The target is integrin alpha-X, and the binder is an antibody Fv, with each chain numbered sequentially from its first residue.

Target sequence: MKKINFFPRTKSEAMEIANEYIASKDGLAYDMDMSVDEAKANAKIVCKNLTLTVTCDGESPLKLYYKYED

Starting design, heavy chain and light chain: VH: EVQLQQSGPGLVKPSQTLSLTCAISGDSVSKSWVSWNWIRQSPSRGLEWLGRTLYRKSFQNDYAVSVKSRITINPDTSKNQFSLQLNSVTPEDTAVYYCARINNVFDDDDVPYGLHVWGQGTMVTVSS VL: QAVVTQPASVSGSPGQSITISCTGTSSYPLDDDLISWYQQHPGKAPKLIIYEASKRPSGISYRFSGSKSGNTASLTISGLQAEDEANYYCSSIGRDISFGGGTKVTVL

A model of the two together, with the target as the first chain:
Amino acid sequence: MKKINFFPRTKSEAMEIANEYIASKDGLAYDMDMSVDEAKANAKIVCKNLTLTVTCDGESPLKLYYKYED
Amino acid sequence: EVQLQQSGPGLVKPSQTLSLTCAISGDSVSKSWVSWNWIRQSPSRGLEWLGRTLYRKSFQNDYAVSVKSRITINPDTSKNQFSLQLNSVTPEDTAVYYCARINNVFDDDDVPYGLHVWGQGTMVTVSS
Amino acid sequence: QAVVTQPASVSGSPGQSITISCTGTSSYPLDDDLISWYQQHPGKAPKLIIYEASKRPSGISYRFSGSKSGNTASLTISGLQAEDEANYYCSSIGRDISFGGGTKVTVL
């Protein structure tokens, strides 16, 4: 499993990155060894404490730290 | 293996523009999720991050507040390099200048998160 | 602004352990994922020795260990050797990259 951290400035930028990660064949699907359709169906985004986490099947392959709420 | 080679003049007169270049081998300046940083070091201020360029869909630049009004970092994809321009220099800008790479995609075992690859450093003196 | 604070110097005898502290502020507390440590010998670029507060890059001696408790990160050098005499910097590698003032380690 691969951890990926990006440093967006705002929550909206973090969400854009997370959605792109979930939709990409080289993103969540690649990291979880599943199809893009399976990744989209099982992904969850959790935001709190200026941190966005993408979870899938009990794993947390992406964590993004942002500076500002929108 | 990623390597960074710096170039540029070591002496700059006050009020002029300091210009440095960092040439990249073993990677691309437009590698997604990789940031290309300028850092300087002086006895009075220690290590000081100046700014970075980061490619994601397009180049995004971030600059330290202390130099934000005077700094420009330019990626050049055709030459696979990135530059530093610092305008209106004073003797307080005298320092060793470094470029450095951060990979923002990392793994617990394989890829460290931090300033792992550094250029050789360029001593820049600002003096009359 | 610099957001992390280190002592100016630490010394120890060969074979001993020493610890260097790095403290964040209440406004910008330290985050384990963002903390890194660098060793710098005179005339050389800094070298990454600890990342994510406690992880060692390949090729870094097990004598170097990192930890965090509350808002203070620590670098511990065990089995102190002459070549460990250098300056050591902590950093928070976030959107605004911050460095501590550095700690000179002297081996007595």

Every structure and every change in binding described here was computed by a prediction model; nothing was measured in a lab.

Trial 1 made two light-chain changes in CDR-L3: R to K at position 95 and D to S at position 96. With this pair, the association of the binder with the target was predicted to deteriorate, so the starting design stayed the current lead. Light-chain R95 had rested against the target's R9 and K67, despite the like charge of R9, while D96 only grazed K67. The variant had no reliable predicted placement, so its new contacts can't be read. Losing D96's negative charge near a lysine may have contributed.

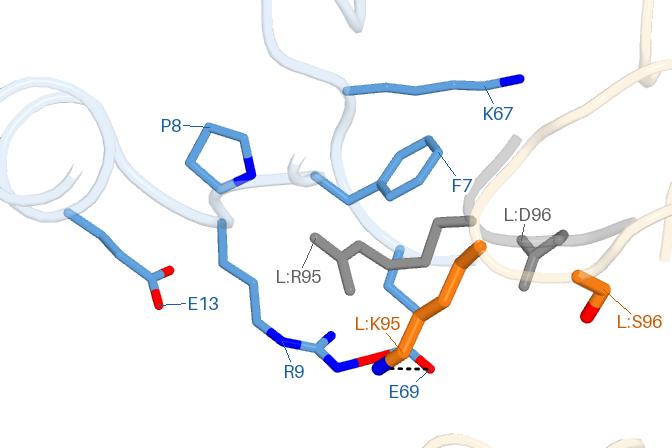
Light-chain R95K and D96S, with old side chains gray, new ones orange, and target residues F7, P8, R9, E13, K67 and E69 blue. Throughout, dashed lines are the polar contacts of just the one model drawn; the text goes by what most predictions agree on, which may be fewer bonds.

Trial 2 paired heavy-chain D to S at position 107, in CDR-H3, with light-chain L to F at position 34, in CDR-L1. Should both be adopted, the prediction was that the target would be held much more weakly. The lead was kept. D107 had sat lightly against the target's M1, K2 and K3, and L34 had covered F7 and Y65. The variant's own contacts were too uncertain to describe. One plausible cause is that serine gave up a negative charge beside two lysines.

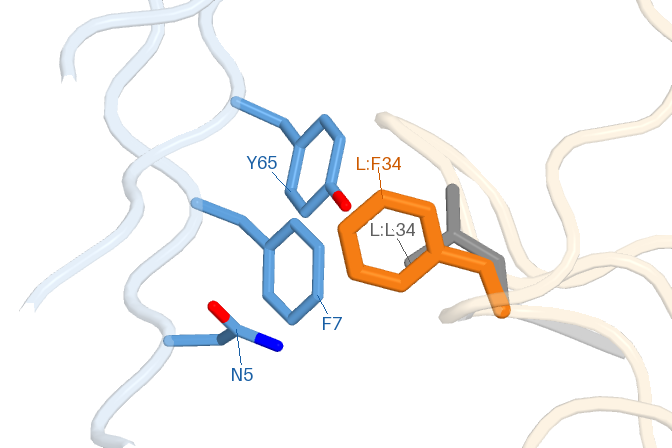
Light-chain L34F, laid onto the earlier design's pose, near target residues N5, F7 and Y65.

Trial 3 changed heavy-chain W to P at position 33, in CDR-H1, and light-chain D to Q at position 96. Here's the takeaway for W33P with D96Q: predicted binding deteriorated, and the lead stood. Heavy-chain W33 had been lying against the target's F6 and I17, a greasy patch that suits a broad aromatic ring. Proline is much smaller and probably covered less of it, though the model settled on no dependable arrangement for the variant.

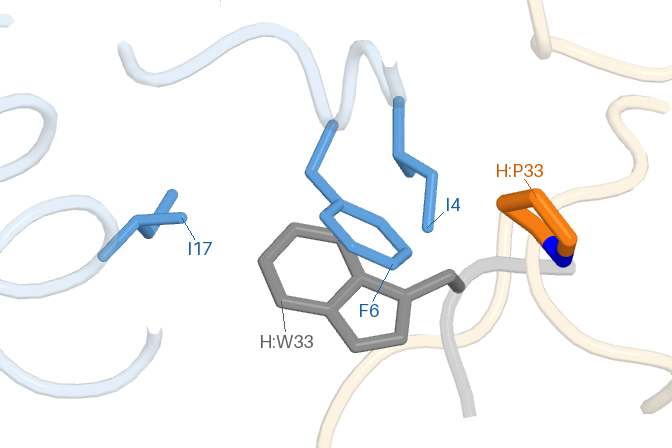
Heavy-chain W33P near target residues I4, F6 and I17.

Trial 4 took two light-chain positions together, L to P at 34 and R to S at 95. This variant was predicted to be a much weaker binder than the running best, and it was dropped. In the lead, L34 covered the target's F7 and Y65, and R95 lay along R9 and K67. Serine is far shorter than arginine and likely couldn't span the same surface. Again, the new interface couldn't be resolved with confidence.

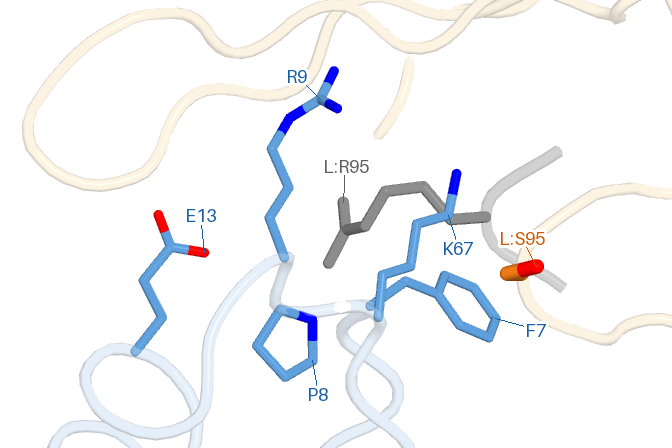
Light-chain R95S near target residues F7, P8, R9, E13 and K67.

Trial 5 stayed on the heavy chain, with R to K at position 56, in CDR-H2, and Y to R at position 113, in CDR-H3. What the pair produced, where the target is concerned, was much weaker predicted binding, so the lead didn't change. R56 had formed salt bridges with the target's E16 and E20 and leaned on I17; Y113 had only brushed F7. Lysine keeps the positive charge at 56, so lost charge there can't be the explanation. The swap of an aromatic ring for a charged chain beside F7 may matter more, but no trustworthy pose was available to check.

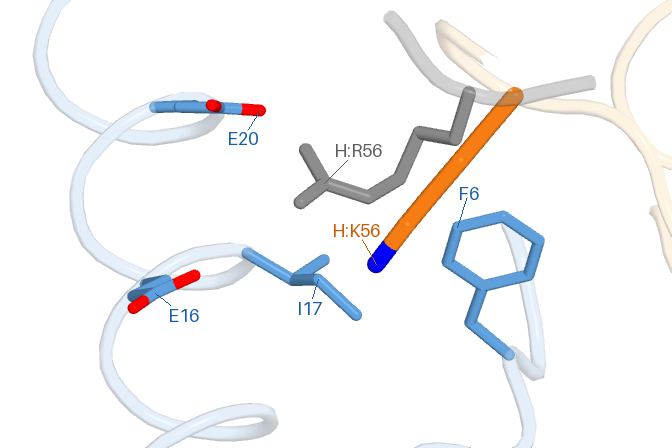
Heavy-chain R56K near target residues F6, E16, I17 and E20.

Trial 6 combined heavy-chain K to N at position 57, in CDR-H2, with light-chain D to I at position 31, in CDR-L1. With K57N and D31I, the association was predicted to deteriorate, and the lead carried on unchanged. K57 had made a salt bridge with the target's E16, while D31 had rested on Y65. Asparagine has no charge to offer E16, which probably cost something. The variant's contacts themselves remained unclear.

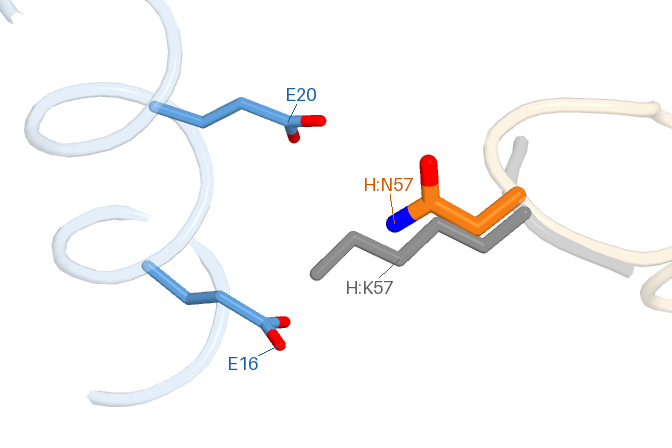
Heavy-chain K57N, laid onto the earlier design's pose, near target residues E16 and E20.

Trial 7 changed heavy-chain V to W at position 105, in CDR-H3, and light-chain G to K at position 94, in CDR-L3. Should these be adopted, the target was expected to be held more weakly, so neither was kept. V105 had nestled against the target's K2 and I4, and G94 had made slight contact with F7. Tryptophan is far bulkier than valine and may not fit the same space. Without a reliable pose, that stays a guess.

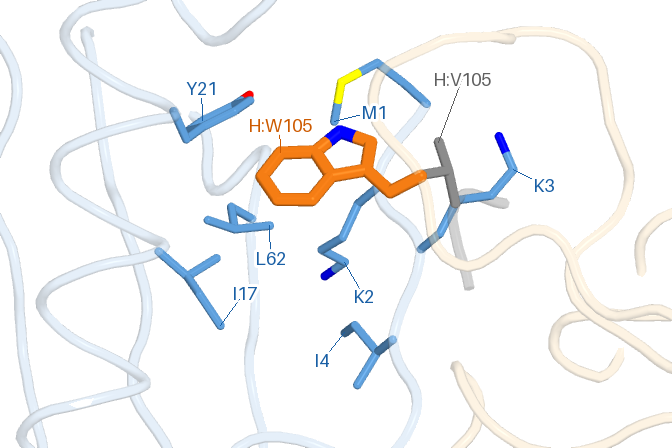
Heavy-chain V105W near target residues M1, K2, K3, I4, I17, Y21 and L62.

Trial 8 joined heavy-chain D to F at position 108, in CDR-H3, to light-chain L to I at position 34. Here's the takeaway for D108F with L34I: predicted binding deteriorated sharply, leaving the lead in place. D108 had no lasting contact with the target, and isoleucine is about as large and greasy as the leucine that had covered F7 and Y65. The known contacts don't explain so large a drop, and the variant's pose was too unsure to help.

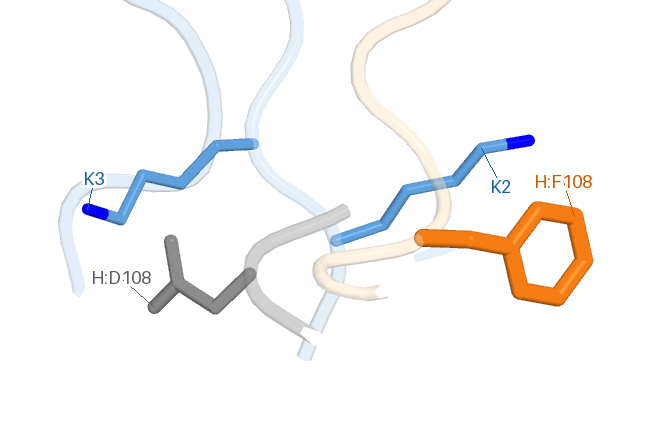
Heavy-chain D108F, laid onto the earlier design's pose, near target residues K2 and K3.

Trial 9 returned to light-chain L to P at position 34, this time with R to I at position 95. The double variant was predicted to be a much weaker binder than the running best, and the lead held its place. The contacts at stake were L34 on the target's F7 and Y65, and R95 on R9 and K67. Proline is smaller and more rigid than leucine, so it may have covered those aromatic rings less well. No firm new contacts could be assigned.

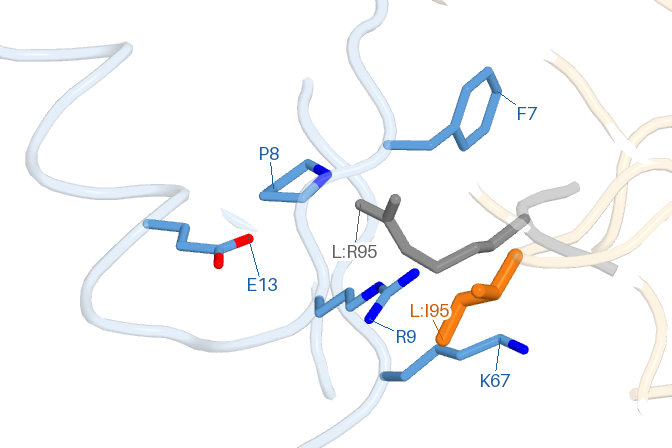
Light-chain R95I, laid onto the earlier design's pose, near target residues F7, P8, R9, E13 and K67.

Trial 10 put Y at heavy-chain position 57 in place of K, and F at light-chain position 34 in place of L. What K57Y and L34F produced together was weaker predicted binding, and the lead was retained. K57's salt bridge with the target's E16 needs a positive charge, which tyrosine lacks; that is a likely part of the loss. The share due to L34F, beside F7 and Y65, can't be separated, and the pose was again unreliable.

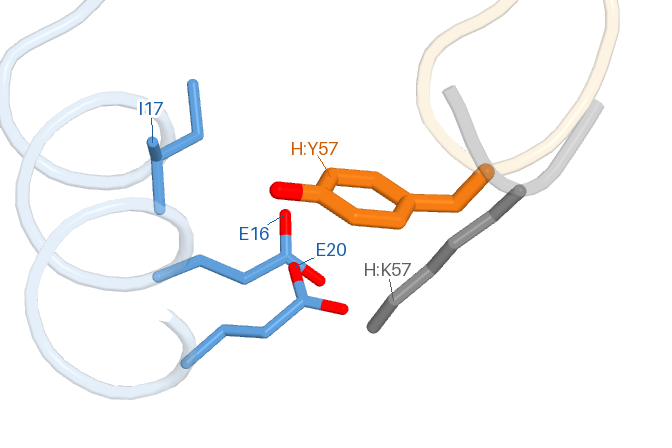
Heavy-chain K57Y, laid onto the earlier design's pose, near target residues E16, I17 and E20.

Trial 11 was gentler on paper: heavy-chain K to R at position 57 and light-chain L to I at position 34. With this pair, the association was still predicted to deteriorate, so the lead survived. Arginine keeps the positive charge that faced the target's E16, and isoleucine keeps a greasy side chain near F7 and Y65. Simple chemistry doesn't account for the result, and the uncertain pose offers no clue.

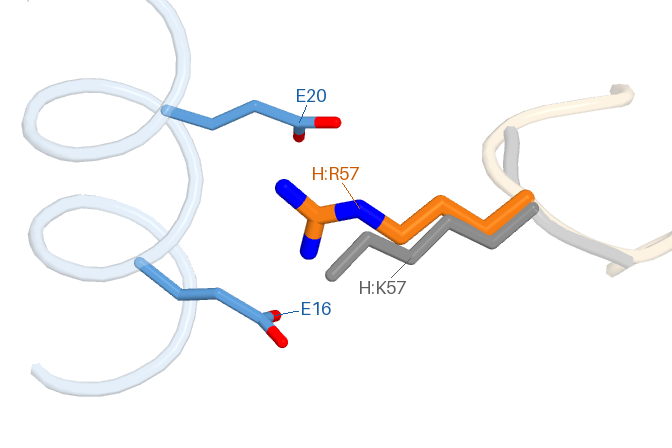
Heavy-chain K57R, laid onto the earlier design's pose, near target residues E16 and E20.

Trial 12 made two light-chain changes, D to Y at position 33, in CDR-L1, and G to S at position 94. Should they be adopted, the target was predicted to be held more weakly, and the lead stayed. Here the new contacts were readable. D33 had formed a salt bridge with the target's K63 and a hydrogen bond with Y65, also resting on that ring. Y33 instead hydrogen-bonded to K3 and lay against K3 and K63, while position 94 still only grazed F7. Giving up a charge pair for neutral contacts probably hurt.

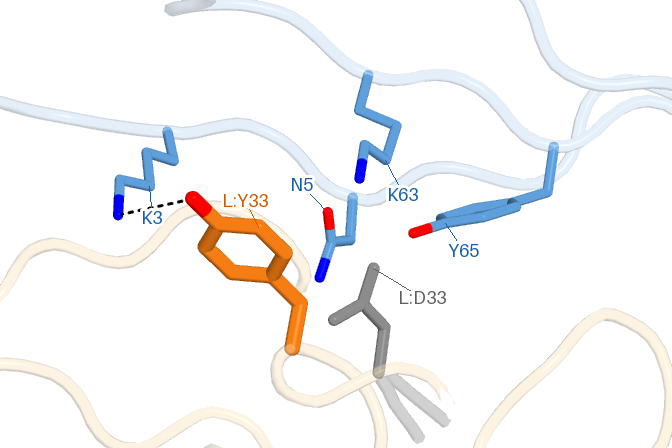
Light-chain D33Y near target residues K3, N5, K63 and Y65.

Trial 13 tried heavy-chain K to R at position 57 again, now with light-chain L to Y at position 34. Here's the takeaway for K57R with L34Y: predicted binding deteriorated badly, and the lead remained. The same contacts were in play, K57 with the target's E16 and L34 with F7 and Y65. Since arginine keeps the charge, the larger, more polar tyrosine is a reasonable suspect, but there was no dependable pose to confirm it.

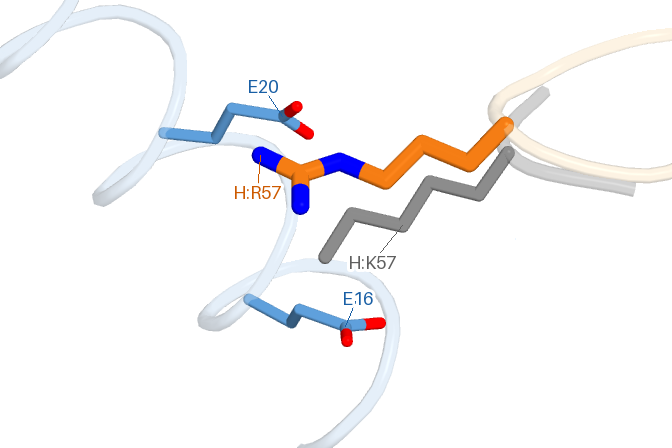
Heavy-chain K57R, laid onto the earlier design's pose, near target residues E16 and E20.

Trial 14 changed two neighbors in CDR-H3, heavy-chain F to S at position 106 and D to E at position 107. This variant was predicted to be a much stronger binder than the running best, and it became the current lead. S106 kept the backbone-to-backbone hydrogen bond with the target's K3 but lost F106's contact with N5. E107 now lay against K2; glutamate keeps aspartate's charge and is longer, which may have helped. Elsewhere, the side chains of heavy-chain Q60 and light-chain R95 gained hydrogen bonds to the backbone of F7 and Y65. W33 lost I17, and R56 lost its salt bridge with E16. The two changes can't be credited separately.

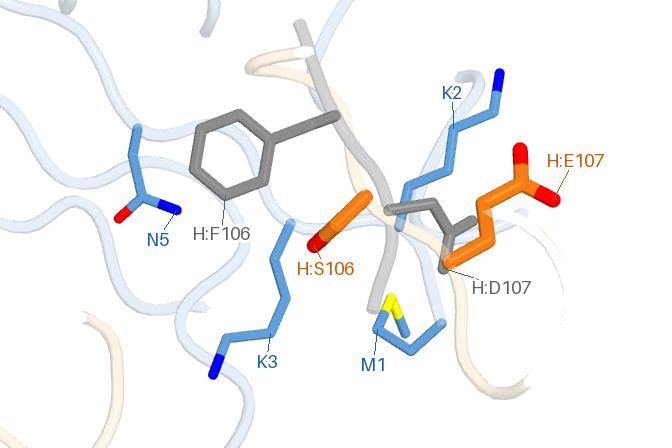
Heavy-chain F106S and D107E near target residues M1, K2, K3 and N5.

Trial 15 built on that lead with heavy-chain R to I at position 52, in CDR-H2, and S to W at position 106. What the pair produced was much weaker predicted binding, so S106 and R52 stayed. I52 still touched the target's F7, as R52 had. W106 reached K3 and N5 but lost the backbone hydrogen bond with K3, perhaps because of its bulk. The whole pose shifted: W33 regained I17, R56 regained E16 and D62 gained a salt bridge with K67, while L54 lost F6, Q60 lost its hydrogen bond and light-chain R95 let go of F7.

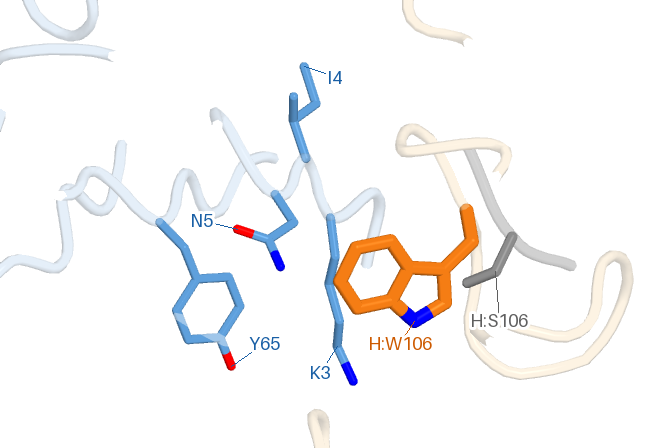
Heavy-chain S106W, with the old binder laid onto the new pose, near target residues K3, I4, N5 and Y65.

Trial 16 changed heavy-chain S to Y at position 106 and D to G at position 108. With both in place, the association was predicted to improve, and the variant became the current lead. Y106 kept the backbone hydrogen bond with the target's K3 and added side-chain contact with K3 and N5, which may explain the gain. D108 had only skimmed M1, and G108 made no lasting contact. E107 picked up M1, while light-chain D33 lost a salt bridge with K3.

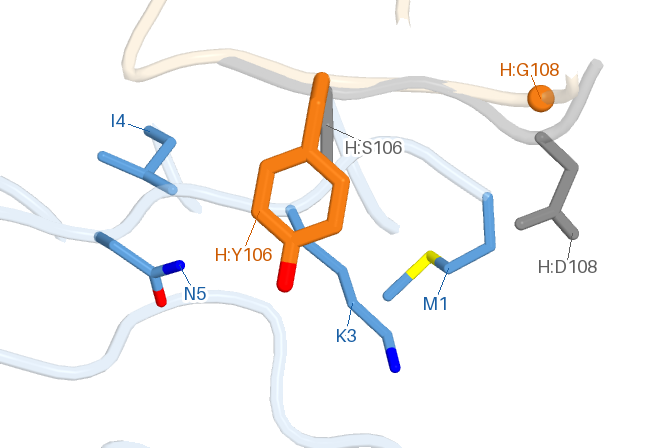
Heavy-chain S106Y and D108G near target residues M1, K3, I4 and N5.

That last variant is the overall best, predicted to bind far better than the starting design. It differs from the start by three heavy-chain changes: F106Y, D107E and D108G.

Best design, heavy chain and light chain: VH: EVQLQQSGPGLVKPSQTLSLTCAISGDSVSKSWVSWNWIRQSPSRGLEWLGRTLYRKSFQNDYAVSVKSRITINPDTSKNQFSLQLNSVTPEDTAVYYCARINNVYEGDDVPYGLHVWGQGTMVTVSS VL: QAVVTQPASVSGSPGQSITISCTGTSSYPLDDDLISWYQQHPGKAPKLIIYEASKRPSGISYRFSGSKSGNTASLTISGLQAEDEANYYCSSIGRDISFGGGTKVTVL

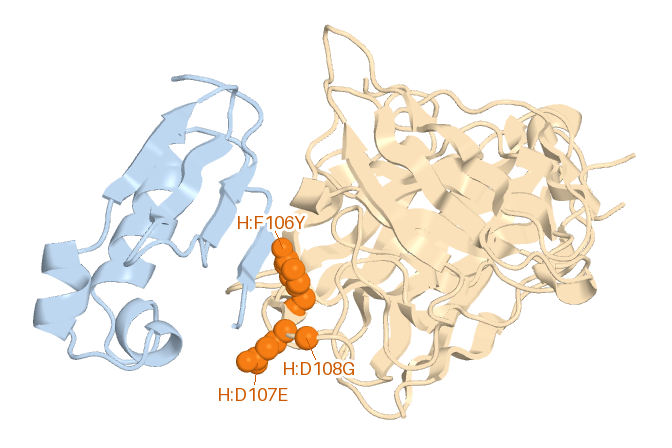
The whole final complex, with the target pale blue, the binder pale orange, and side chains that differ from the start as orange spheres.

What does this target seem to want? The predictions favor a CDR-H3 that runs along its K2 to N5 stretch. Heavy-chain N104 and Y106 make backbone hydrogen bonds with N5 and K3, and V105 sits on K2 and I4. At 106, tyrosine looks best so far: it adds contact without losing the backbone bond, as tryptophan did. At 107, an acid suits the lysine-rich edge, with glutamate favored over aspartate and serine, though always alongside another change.

Around F6, I17 and E20, the predictions favor greasy or aromatic side chains at heavy-chain W33 and L54, and positive ones at R56 and K57. Position 57 fell with asparagine, tyrosine and even arginine, so charge alone may not be enough. D62 pairs with R9, and Q60 holds the backbone of F7.

On the light chain, acids at 31 and 33 pair with K63, and E52 pairs with K3. L34 rests on Y65, and its replacements F, P, I and Y all came with losses. R95 reaches the backbone of F7, P8 and Y65, and K, S and I there fared no better. Since all of these were tested in pairs, the blame is shared. The predictions advise against removing acids near the target's lysines, shrinking W33, or forcing bulk into CDR-H3 at the expense of its backbone bonds.